Designing an antibody against an archaeal ArsR-type helix-turn-helix protein

The target, an HTH ArsR-type domain-containing protein from Archaea: MNGQVEDVNTKRAYMYDVEAVKVFSLMYNLFGPSIEMKVIRALCVKGSCSLRGLAKSVDIHHTNLAKYIARMSELGIIEWEQVGRTKVIRISSEYAFLKRLFTR

The starting antibody Fv: VH: QVQLVESGGGVVKPGGSLRVSCVVSGFTVEDYNMHWVRQAPGKGLEWVSSIFQYGDYTNYAESVKGRFTISRDNAKNSLYLQMNSLRAEDTAVYYCARKPNPSSPGRYNNPWGQGTLVTVSS VL: QAVVTQPPSVSGAPGQRVIISCTGSGSIDGGSFSVHWYQQLPGTAPKLLIYGSNKRPSGVPDRFSGSKSGTSASLAITGLQAEDEADYYCQSAENPFTWVFGGGTKLTVL

Here is the predicted structure of the unmutated complex.
């Protein structure tokens, strides 16, 4: 792989990361260092969580977290999915590109 | 009850300008990503533009970039698409759209209005 | 530059089962691939049929179902009826402000 090919691939990767950084920054300006941003980070790192597992990850009681989850779901940032008998929470497909900020 | 009502379509000559509007009810326009989707006669659905719910970040299909501007007026609960330098290929029904809500599977959420026709012809 | 691809047409007799595919490629996140399905009857606006790949809105008959695997999604219609004759579109998203539509599939009921 010569330098020209690597340069093109690097620019493409950088452009995707720039979009993710911009969107995350806009959301951070709106929410601040809040439960919502902690939820986004946790779901981007873990992929999916149960409500109780997510509550442990963001250090909040699951009944209080449920209000944030309901609102964030209505806004389309996160979604739930039934996996067997368990309801799990994950970042929505539209916001899945943010995962790149949390993988090296 | 979610409703999206488009208006402002009409006939315009190539190179002209037109603004289409969408009034929404049943939700607050600033809380959702909002989109314009169009369909030329006899053709499929084509995404045109979006506005991000967390600011004035906007995006456009390559075919309209530099010519179209999406905006919203939160006080009027409305979405707009300003279309400049119109071409014959822009002739289409324009739909205002919101993302379906995946967290409410038991509630019907039709994400479209009925559309407004824009005809670009000499 | 996400792309989703559908067959241009499918057909079936009344009572039969048909499947419409939607295949994603390009910059789609494979681990989070998801589609929405719309039904468009002639002369009408598109109507949400399936969201999140497999969820059915209230009022949509249970003979419509969706599934996904990797970057491939399917809409299945069982007990095919004449009223199902329509165009069907799958839609995915590259990010919250970039949607992508398949080319549509015309379903003919024989």
């Amino acid at each position: 792989m010569n330098g020209q090919v690597e340069d093109v691939n690097t620019k493409r990767a950088y452009m995707y990361d720039v979009e993710a950084v911009k969107v995350f920054s806009l959301m951070y300006n709106l929410f601040g260092p809040s439960i919502e941003m902690k939820v986004i980070r946790a779901l981007c790192v873990k992929g999916s969580c149960s409500l109780r597992g997510l509550a442990k990850s963001v250090d909040i009681h699951h009944t209080n977290l449920a209000k944030y989850i309901a609102r964030m779901s209505e806004l389309g940032i996160i979604e739930w999915e039934q996996v067997g008998r368990t309801k799990v929470i994950r970042i929505s497909s539209e916001y899945a590109f943010l995962k790149r900020l949390f993988t090296r | 009850q979610v409703q999206l009502v488009e208006s402002g379509g009409g006939v315009v000559k190539p190179g002209g300008s037109l603004r289409v509007s969408c009034v929404v009810s049943g939700f607050t326009v600033e809380d959702y990503n909002m989109h314009w989707v169009r369909q030329a006669p006899g053709k499929g659905l084509e995404w045109v533009s979006s506005i991000f719910q967390y600011g004035d970040y906007t995006n456009y299909a390559e075919s309209v970039k530099g010519r179209f501007t999406i905006s919203r007026d939160n006080a009027k609960n409305s979405l707009y698409l300003q279309m400049n330098s119109l071409r014959a290929e822009d002739t289409a029904v324009y739909y205002c759209a919101r993302k379906p809500n995946p967290s409410s599977p038991g509630r019907y959420n039709n994400p479209w209005g009925q559309g407004t026709l824009v005809t670009v012809s000499s | 530059q996400a792309v989703v691809t559908q067959p241009p047409s499918v057909s079936g007799a009344p009572g039969q089962r048909v499947i419409i595919s939607c295949t994603g490629s390009g910059s789609i996140d494979g681990g989070s691939f998801s589609v929405h399905w719309y039904q468009q009857l002639p002369g009408t606006a598109p109507k949400l049929l399936i969201y999140g790949s497999n969820k059915r809105p209230s009022g949509v008959p249970d003979r419509f179902s969706g599934s996904k695997s990797g970057t491939s999604a399917s809409l299945a219609i069982t007990g095919l009826q004449a009223e199902d004759e329509a165009d069907y579109y799958c839609q995915s998203a590259e990010n919250p402000f970039t949607w992508v539509f398949g080319g549509g599939t015309k379903l003919t009921v024989l």

Binder residues carry H: or L: for the heavy or light chain and are numbered sequentially along each. Target residues have no prefix. The site includes a hydrophobic helical stretch (V23, L26, M27, L30, F31), the segment from R71 to W80, and another from S93 to K99. All structures and binding effects here are computed, and none is measured. Each design is compared with the baseline, the best design so far.

We begin with H:Y54P+H:S103G+L:S32T. H:Y54 rests against M27, L30 and F31, while H:S103 hydrogen-bonds to S73 and L:S32 to K99. The change is predicted to hurt binding, and no reliable pose emerges. Losing an aromatic ring over hydrophobic residues is a plausible cause, though the mutations cannot be separated.

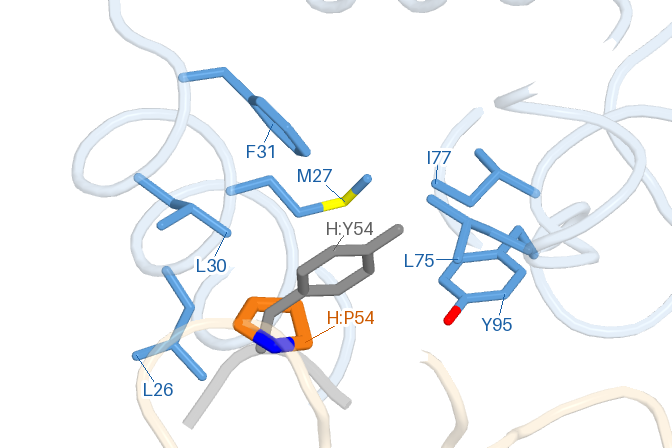
H:Y54P near M27, L30 and F31, with the old side chain gray, the new one orange and target residues blue. The close-ups each come from a single predicted structure, whose polar contacts are dashed; some don't hold up in repeat predictions, and the text doesn't count them.

In H:Y32W+H:F52V+H:Y54K, the original H:Y32 hydrogen-bonds to E74, H:F52 contacts V23, L26 and Y95, and H:Y54 covers the adjoining patch. Set against the baseline, the variant's modelled binding is inferior, and its placement is uncertain. Replacing both CDR-H2 rings probably leaves the hydrophobic helix poorly covered.

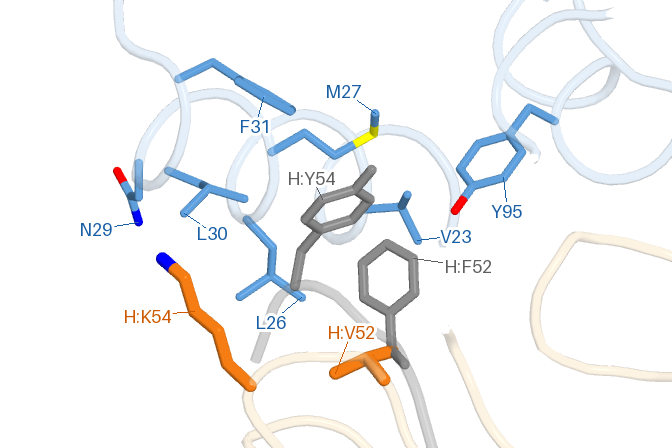
H:Y54K and H:F52V, overlaid on the earlier pose, near V23, L26, L30 and F31.

H:Y32N+H:Q53D+L:S27W alters hydrogen-bond partners of E74 and Y95, respectively, and a serine that grazes Y16 and R100. Following these mutations, the binder is expected to bind less tightly. There is no dependable pose, but the shorter heavy-chain residues may fail to reach their partners.

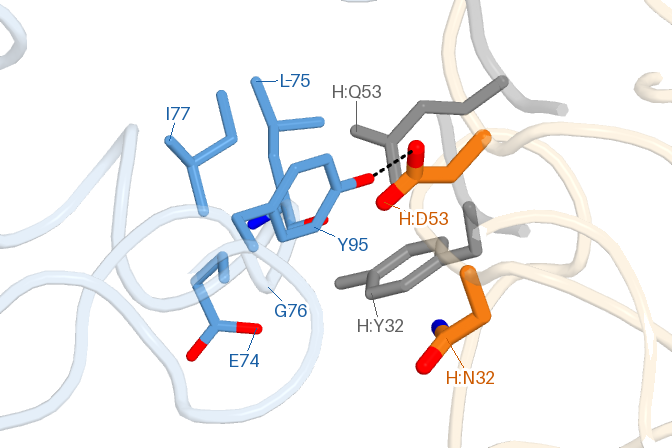
H:Q53D and H:Y32N near E74, L75 and Y95.

L:F97W enlarges a ring that lies against V23. With it in place, predicted binding stays about level, so the baseline stands. Tryptophan reaches E19, V23 and the target's F97, and H:N101 gains a hydrogen bond to the S73 backbone, but L:W99 loses its bond to E94. Gains and losses may cancel.

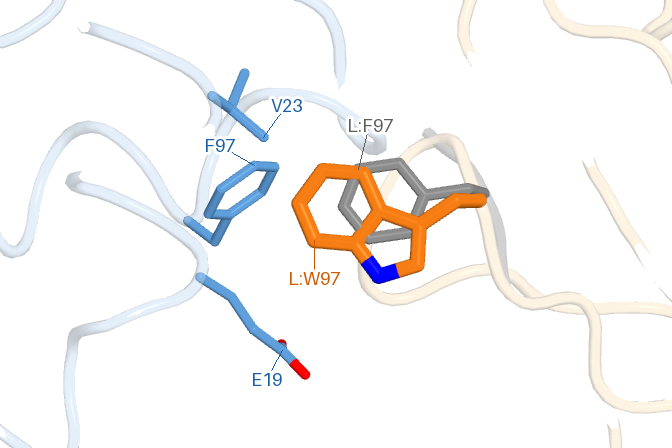
L:F97W beside the target's E19, V23 and F97.

In H:F52N+H:Y57D+L:A93L, the phenylalanine contacts V23, L26 and Y95, the tyrosine bonds to E19 and leans on K22, and the alanine touches E94. The change is predicted to hurt binding badly, leaving no trustworthy pose. Asparagine suits a hydrophobic surface poorly, and aspartate could repel E19.

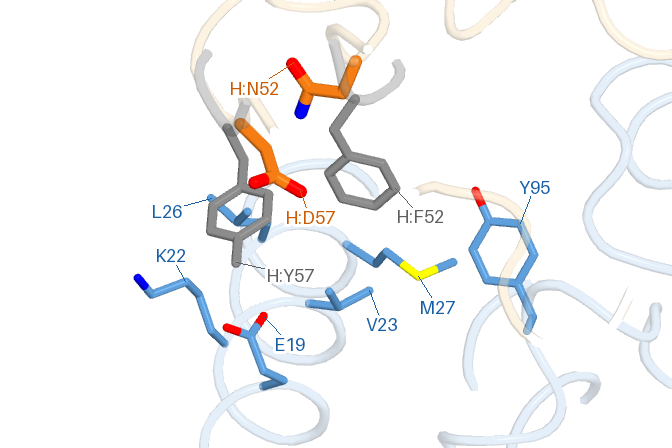
H:F52N and H:Y57D, overlaid on the earlier pose, near E19, K22, V23 and L26.

L:D29N+L:P96Q+L:W99I replaces an aspartate brushing K99, a proline against E94, Y95 and F97, and a tryptophan hydrogen-bonded to E94. The variant's computed binding is inferior to the baseline's. Without a reliable pose, we can only suspect that two substitutions in CDR-L3 disturb its fit.

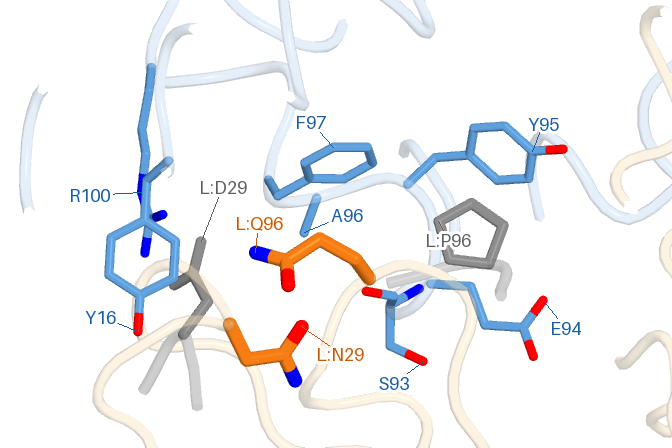
L:P96Q and L:D29N, overlaid on the earlier pose, near E94, Y95, F97 and R100.

L:W99D changes that same partner of E94 on its own. Following it, the binder is expected to bind far less tightly, and its pose is unresolved. Since the hydrogen bond also disappeared with L:F97W at no net cost, the likelier causes are lost bulk and a negative charge beside E94.

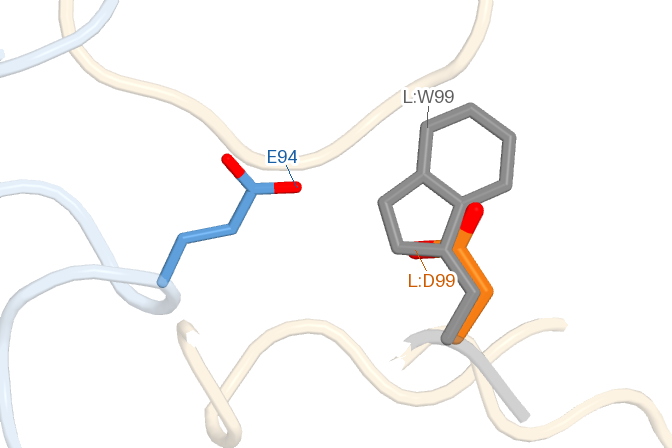
L:W99D, overlaid on the earlier pose, beside E94.

L:P96V replaces only the proline against E94, Y95 and F97. With it in place, predicted binding rises, and this becomes the baseline. Valine contacts E19, V23 and F97, while H:Y57 reaches V23 and both H:N33 and H:H35 hydrogen-bond to E94. H:K99 gives up its E94 salt bridge and its bond to the G76 backbone. A small hydrophobic residue without proline's backbone constraint may let the interface settle more favorably.

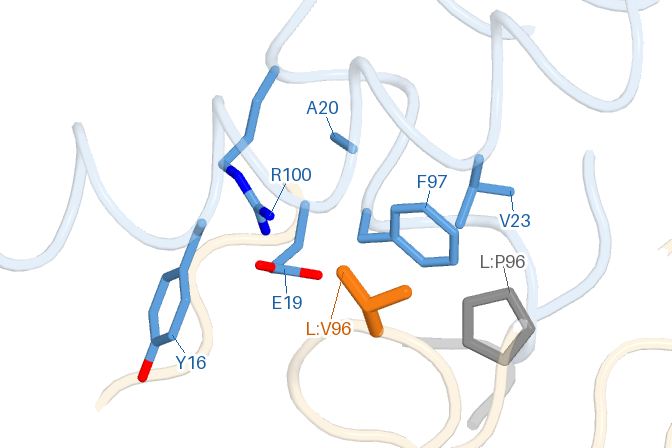
L:P96V near E19, V23 and F97, with the old binder laid onto the new pose.

H:D31E+L:I28L+L:K55R makes three conservative swaps. H:D31 forms a salt bridge with R71 and touches L75, L:I28 contacts R100, and L:K55 contacts E81. The change is predicted to hurt binding severely, with no convincing pose. Charges are preserved, so shape may matter, but the contacts do not explain the size of the loss.

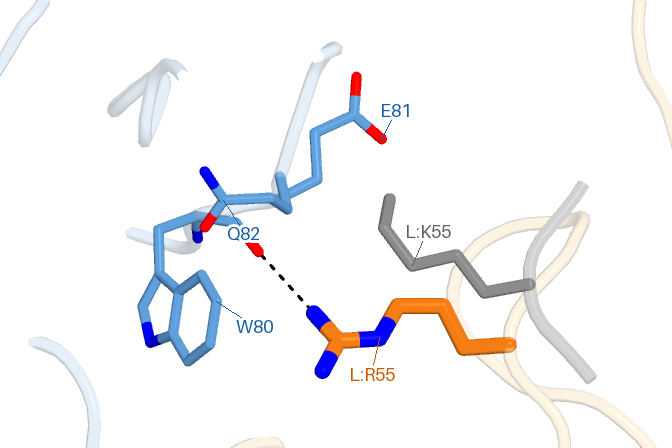
L:K55R near W80, E81 and Q82.

In H:S104T+L:D29F+L:F97Y, the serine skims E74, the aspartate touches A96, and the phenylalanine sits among V23, Y95 and the target's F97. The variant's modelled binding is far inferior, and it cannot be placed reliably. Any mutation could contribute, including the hydroxyl added in hydrophobic surroundings.

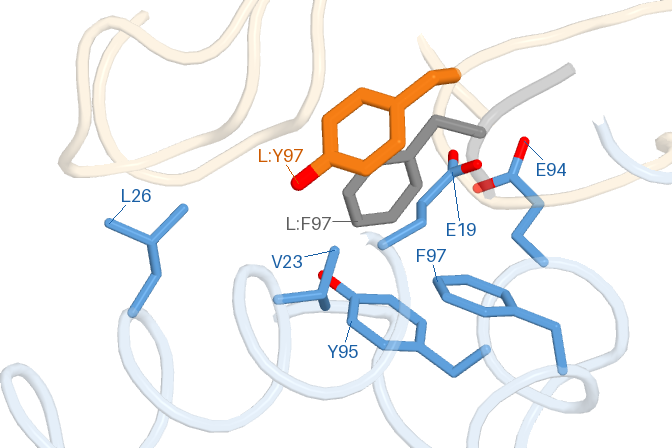
L:F97Y near the target's V23, L26, Y95 and F97.

H:K99R replaces a lysine that now forms a salt bridge with E79 and touches E94. Following it, the binder is expected to bind more tightly, and the mutation joins the baseline. Arginine hydrogen-bonds to the backbone of E74 and L75 and lies against G76 and E94. Its branched tip can donate hydrogen bonds to several carbonyls, which probably outweighs the bonds lost from H:S103 to S73 and L:W99 to E94.

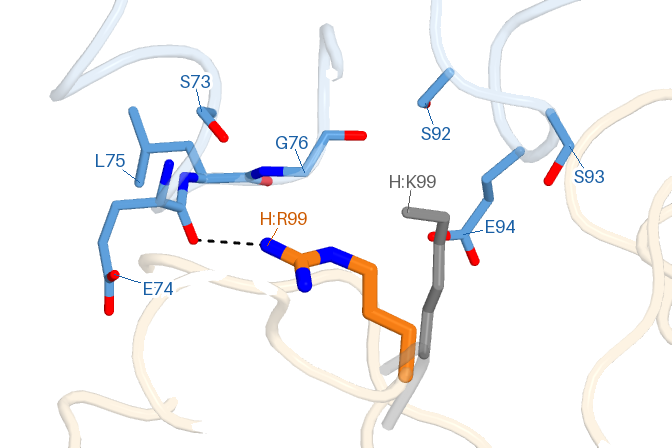
H:K99R near E74, L75, G76 and E94.

H:R99S shortens the residue making those backbone bonds. With serine in place, predicted binding falls sharply. It hydrogen-bonds to E94, but the pose shifts, H:P102 meets E79, and H:N33 and H:H35 lose contacts with E94. The position seems to need length and positive charge.

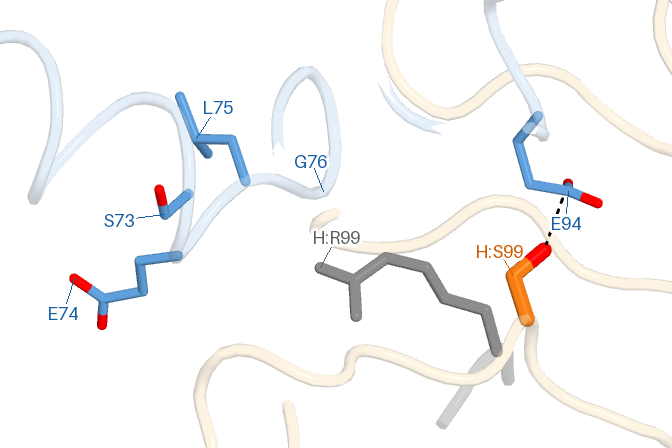
H:R99S near E74, L75, G76 and E94.

In H:S103G+L:F33Y+L:N95S, the serine currently hydrogen-bonds to E74, the phenylalanine has no lasting target contact, and the asparagine touches Y16. The change is predicted to help binding, and all three mutations enter the baseline. L:Y33 lies against S93 and A96, and L:S34 gains a backbone hydrogen bond to S93. H:G103 makes no stable contact, L:S95 only brushes F97, and H:N33 and H:H35 lose contacts with E94. Closer engagement of CDR-L1 may explain the gain, but no mutation is isolated.

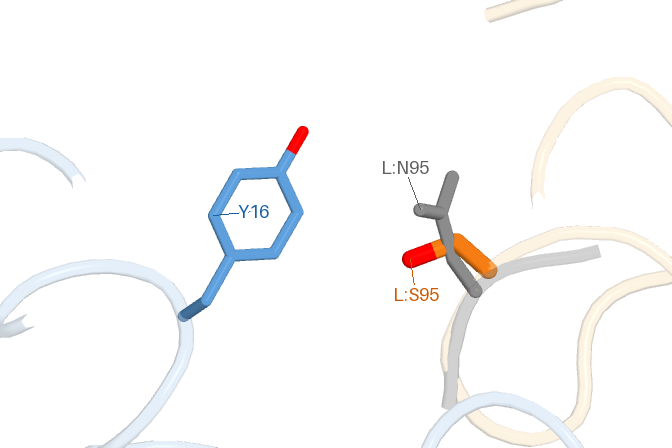
L:N95S beside Y16.

H:Y54T+H:R99K+L:S34G alters three well-connected residues. The tyrosine covers L30, F31 and I77, the arginine bonds to the E74 backbone and forms a salt bridge with E94, and the serine bonds to E79 and S93. The variant's computed binding is far inferior. Threonine barely reaches L30, and glycine barely reaches S93. Lysine bonds to the G76 backbone but lacks the salt bridge, and H:Q53 loses its bonds to L75 and Y95. New contacts from H:H35 to E94 and H:D56 to L26 apparently cannot compensate.

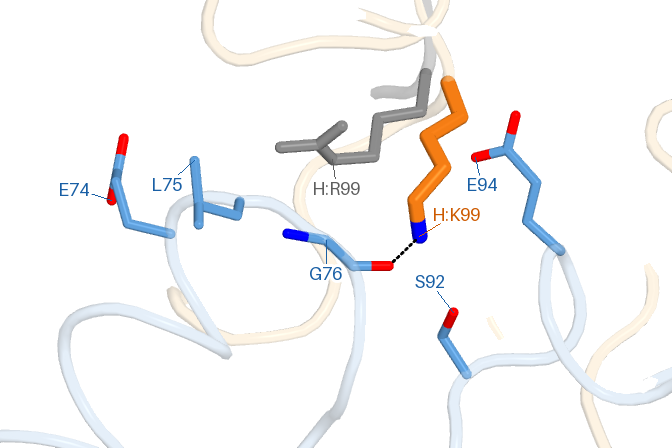
H:R99K near E74, G76 and E94.

L:S32T changes a serine that now has no persistent target contact. Following it, the binder is expected to bind about as tightly as the baseline, which is kept. Threonine grazes A96, and L:E94 gains a salt bridge with R12. Both contacts are probably too peripheral to matter much.

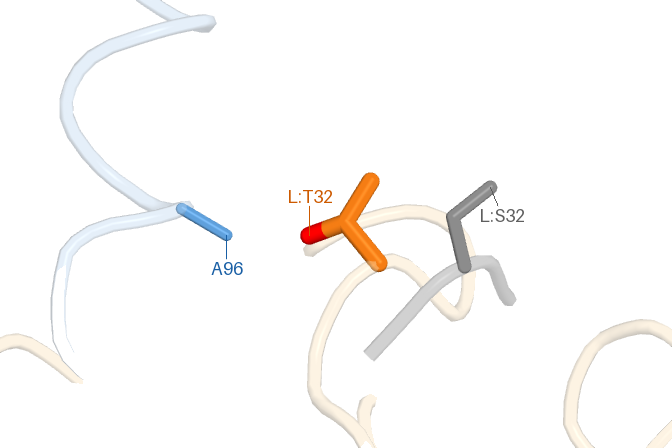
L:S32T beside A96, with the old binder laid onto the new pose.

L:F97Y, by itself, adds a hydroxyl to the ring among V23, Y95 and the target's F97. With it in place, predicted binding falls steeply. Tyrosine bonds to the E19 backbone and contacts E19 and V23, but leaves Y95 and F97. Although L:V96 picks up E94 and Y95, H:Q53 loses its bond to Y95, H:F52 loses M27, and H:D31 loses L75. Tryptophan was tolerated on an earlier baseline, so the hydroxyl is a likelier problem than size.

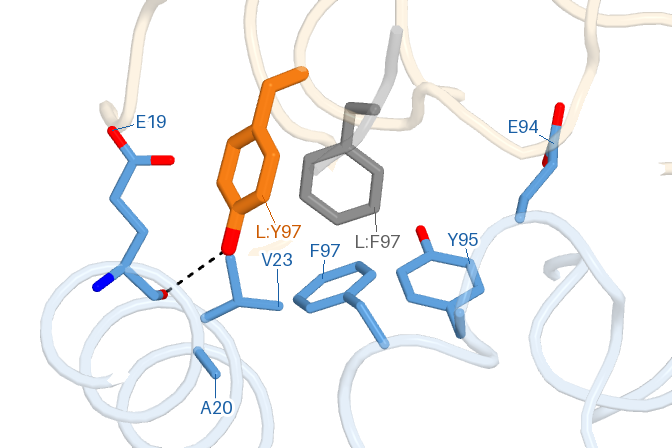
L:F97Y near the target's E19, V23, Y95 and F97.

The best design carries H:K99R+H:S103G+L:F33Y+L:N95S+L:P96V. It is predicted to bind far better than the start, with a confidently modelled interface.

Its sequence: VH: QVQLVESGGGVVKPGGSLRVSCVVSGFTVEDYNMHWVRQAPGKGLEWVSSIFQYGDYTNYAESVKGRFTISRDNAKNSLYLQMNSLRAEDTAVYYCARRPNPGSPGRYNNPWGQGTLVTVSS VL: QAVVTQPPSVSGAPGQRVIISCTGSGSIDGGSYSVHWYQQLPGTAPKLLIYGSNKRPSGVPDRFSGSKSGTSASLAITGLQAEDEADYYCQSAESVFTWVFGGGTKLTVL

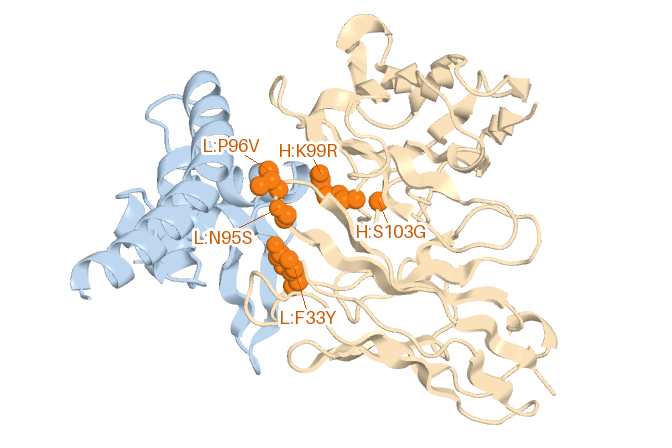
The final complex, with the target pale blue, the binder pale orange and side chains that differ from the start as orange spheres.

The predictions favor hydrophobic cover for the helix from V23 to F31 and for the target's Y95 and F97. Single mutations support valine at L:96 and phenylalanine or tryptophan at L:97. Aromatic rings at H:52, H:54 and H:57 also appear useful, though they were changed only in combinations.

The polar part of the site favors arginine at H:99, reaching both the E74 backbone and E94. Around it, the model has H:D31 paired with R71, H:N33 bonded to E94 and Y95, H:Q53 to L75 and Y95, L:S34 to E79 and S93, and L:Y33 against S93 and A96. The predictions argue against a short residue at H:99, aspartate at L:99, tyrosine at L:97 and, less certainly, stripping the rings from CDR-H2.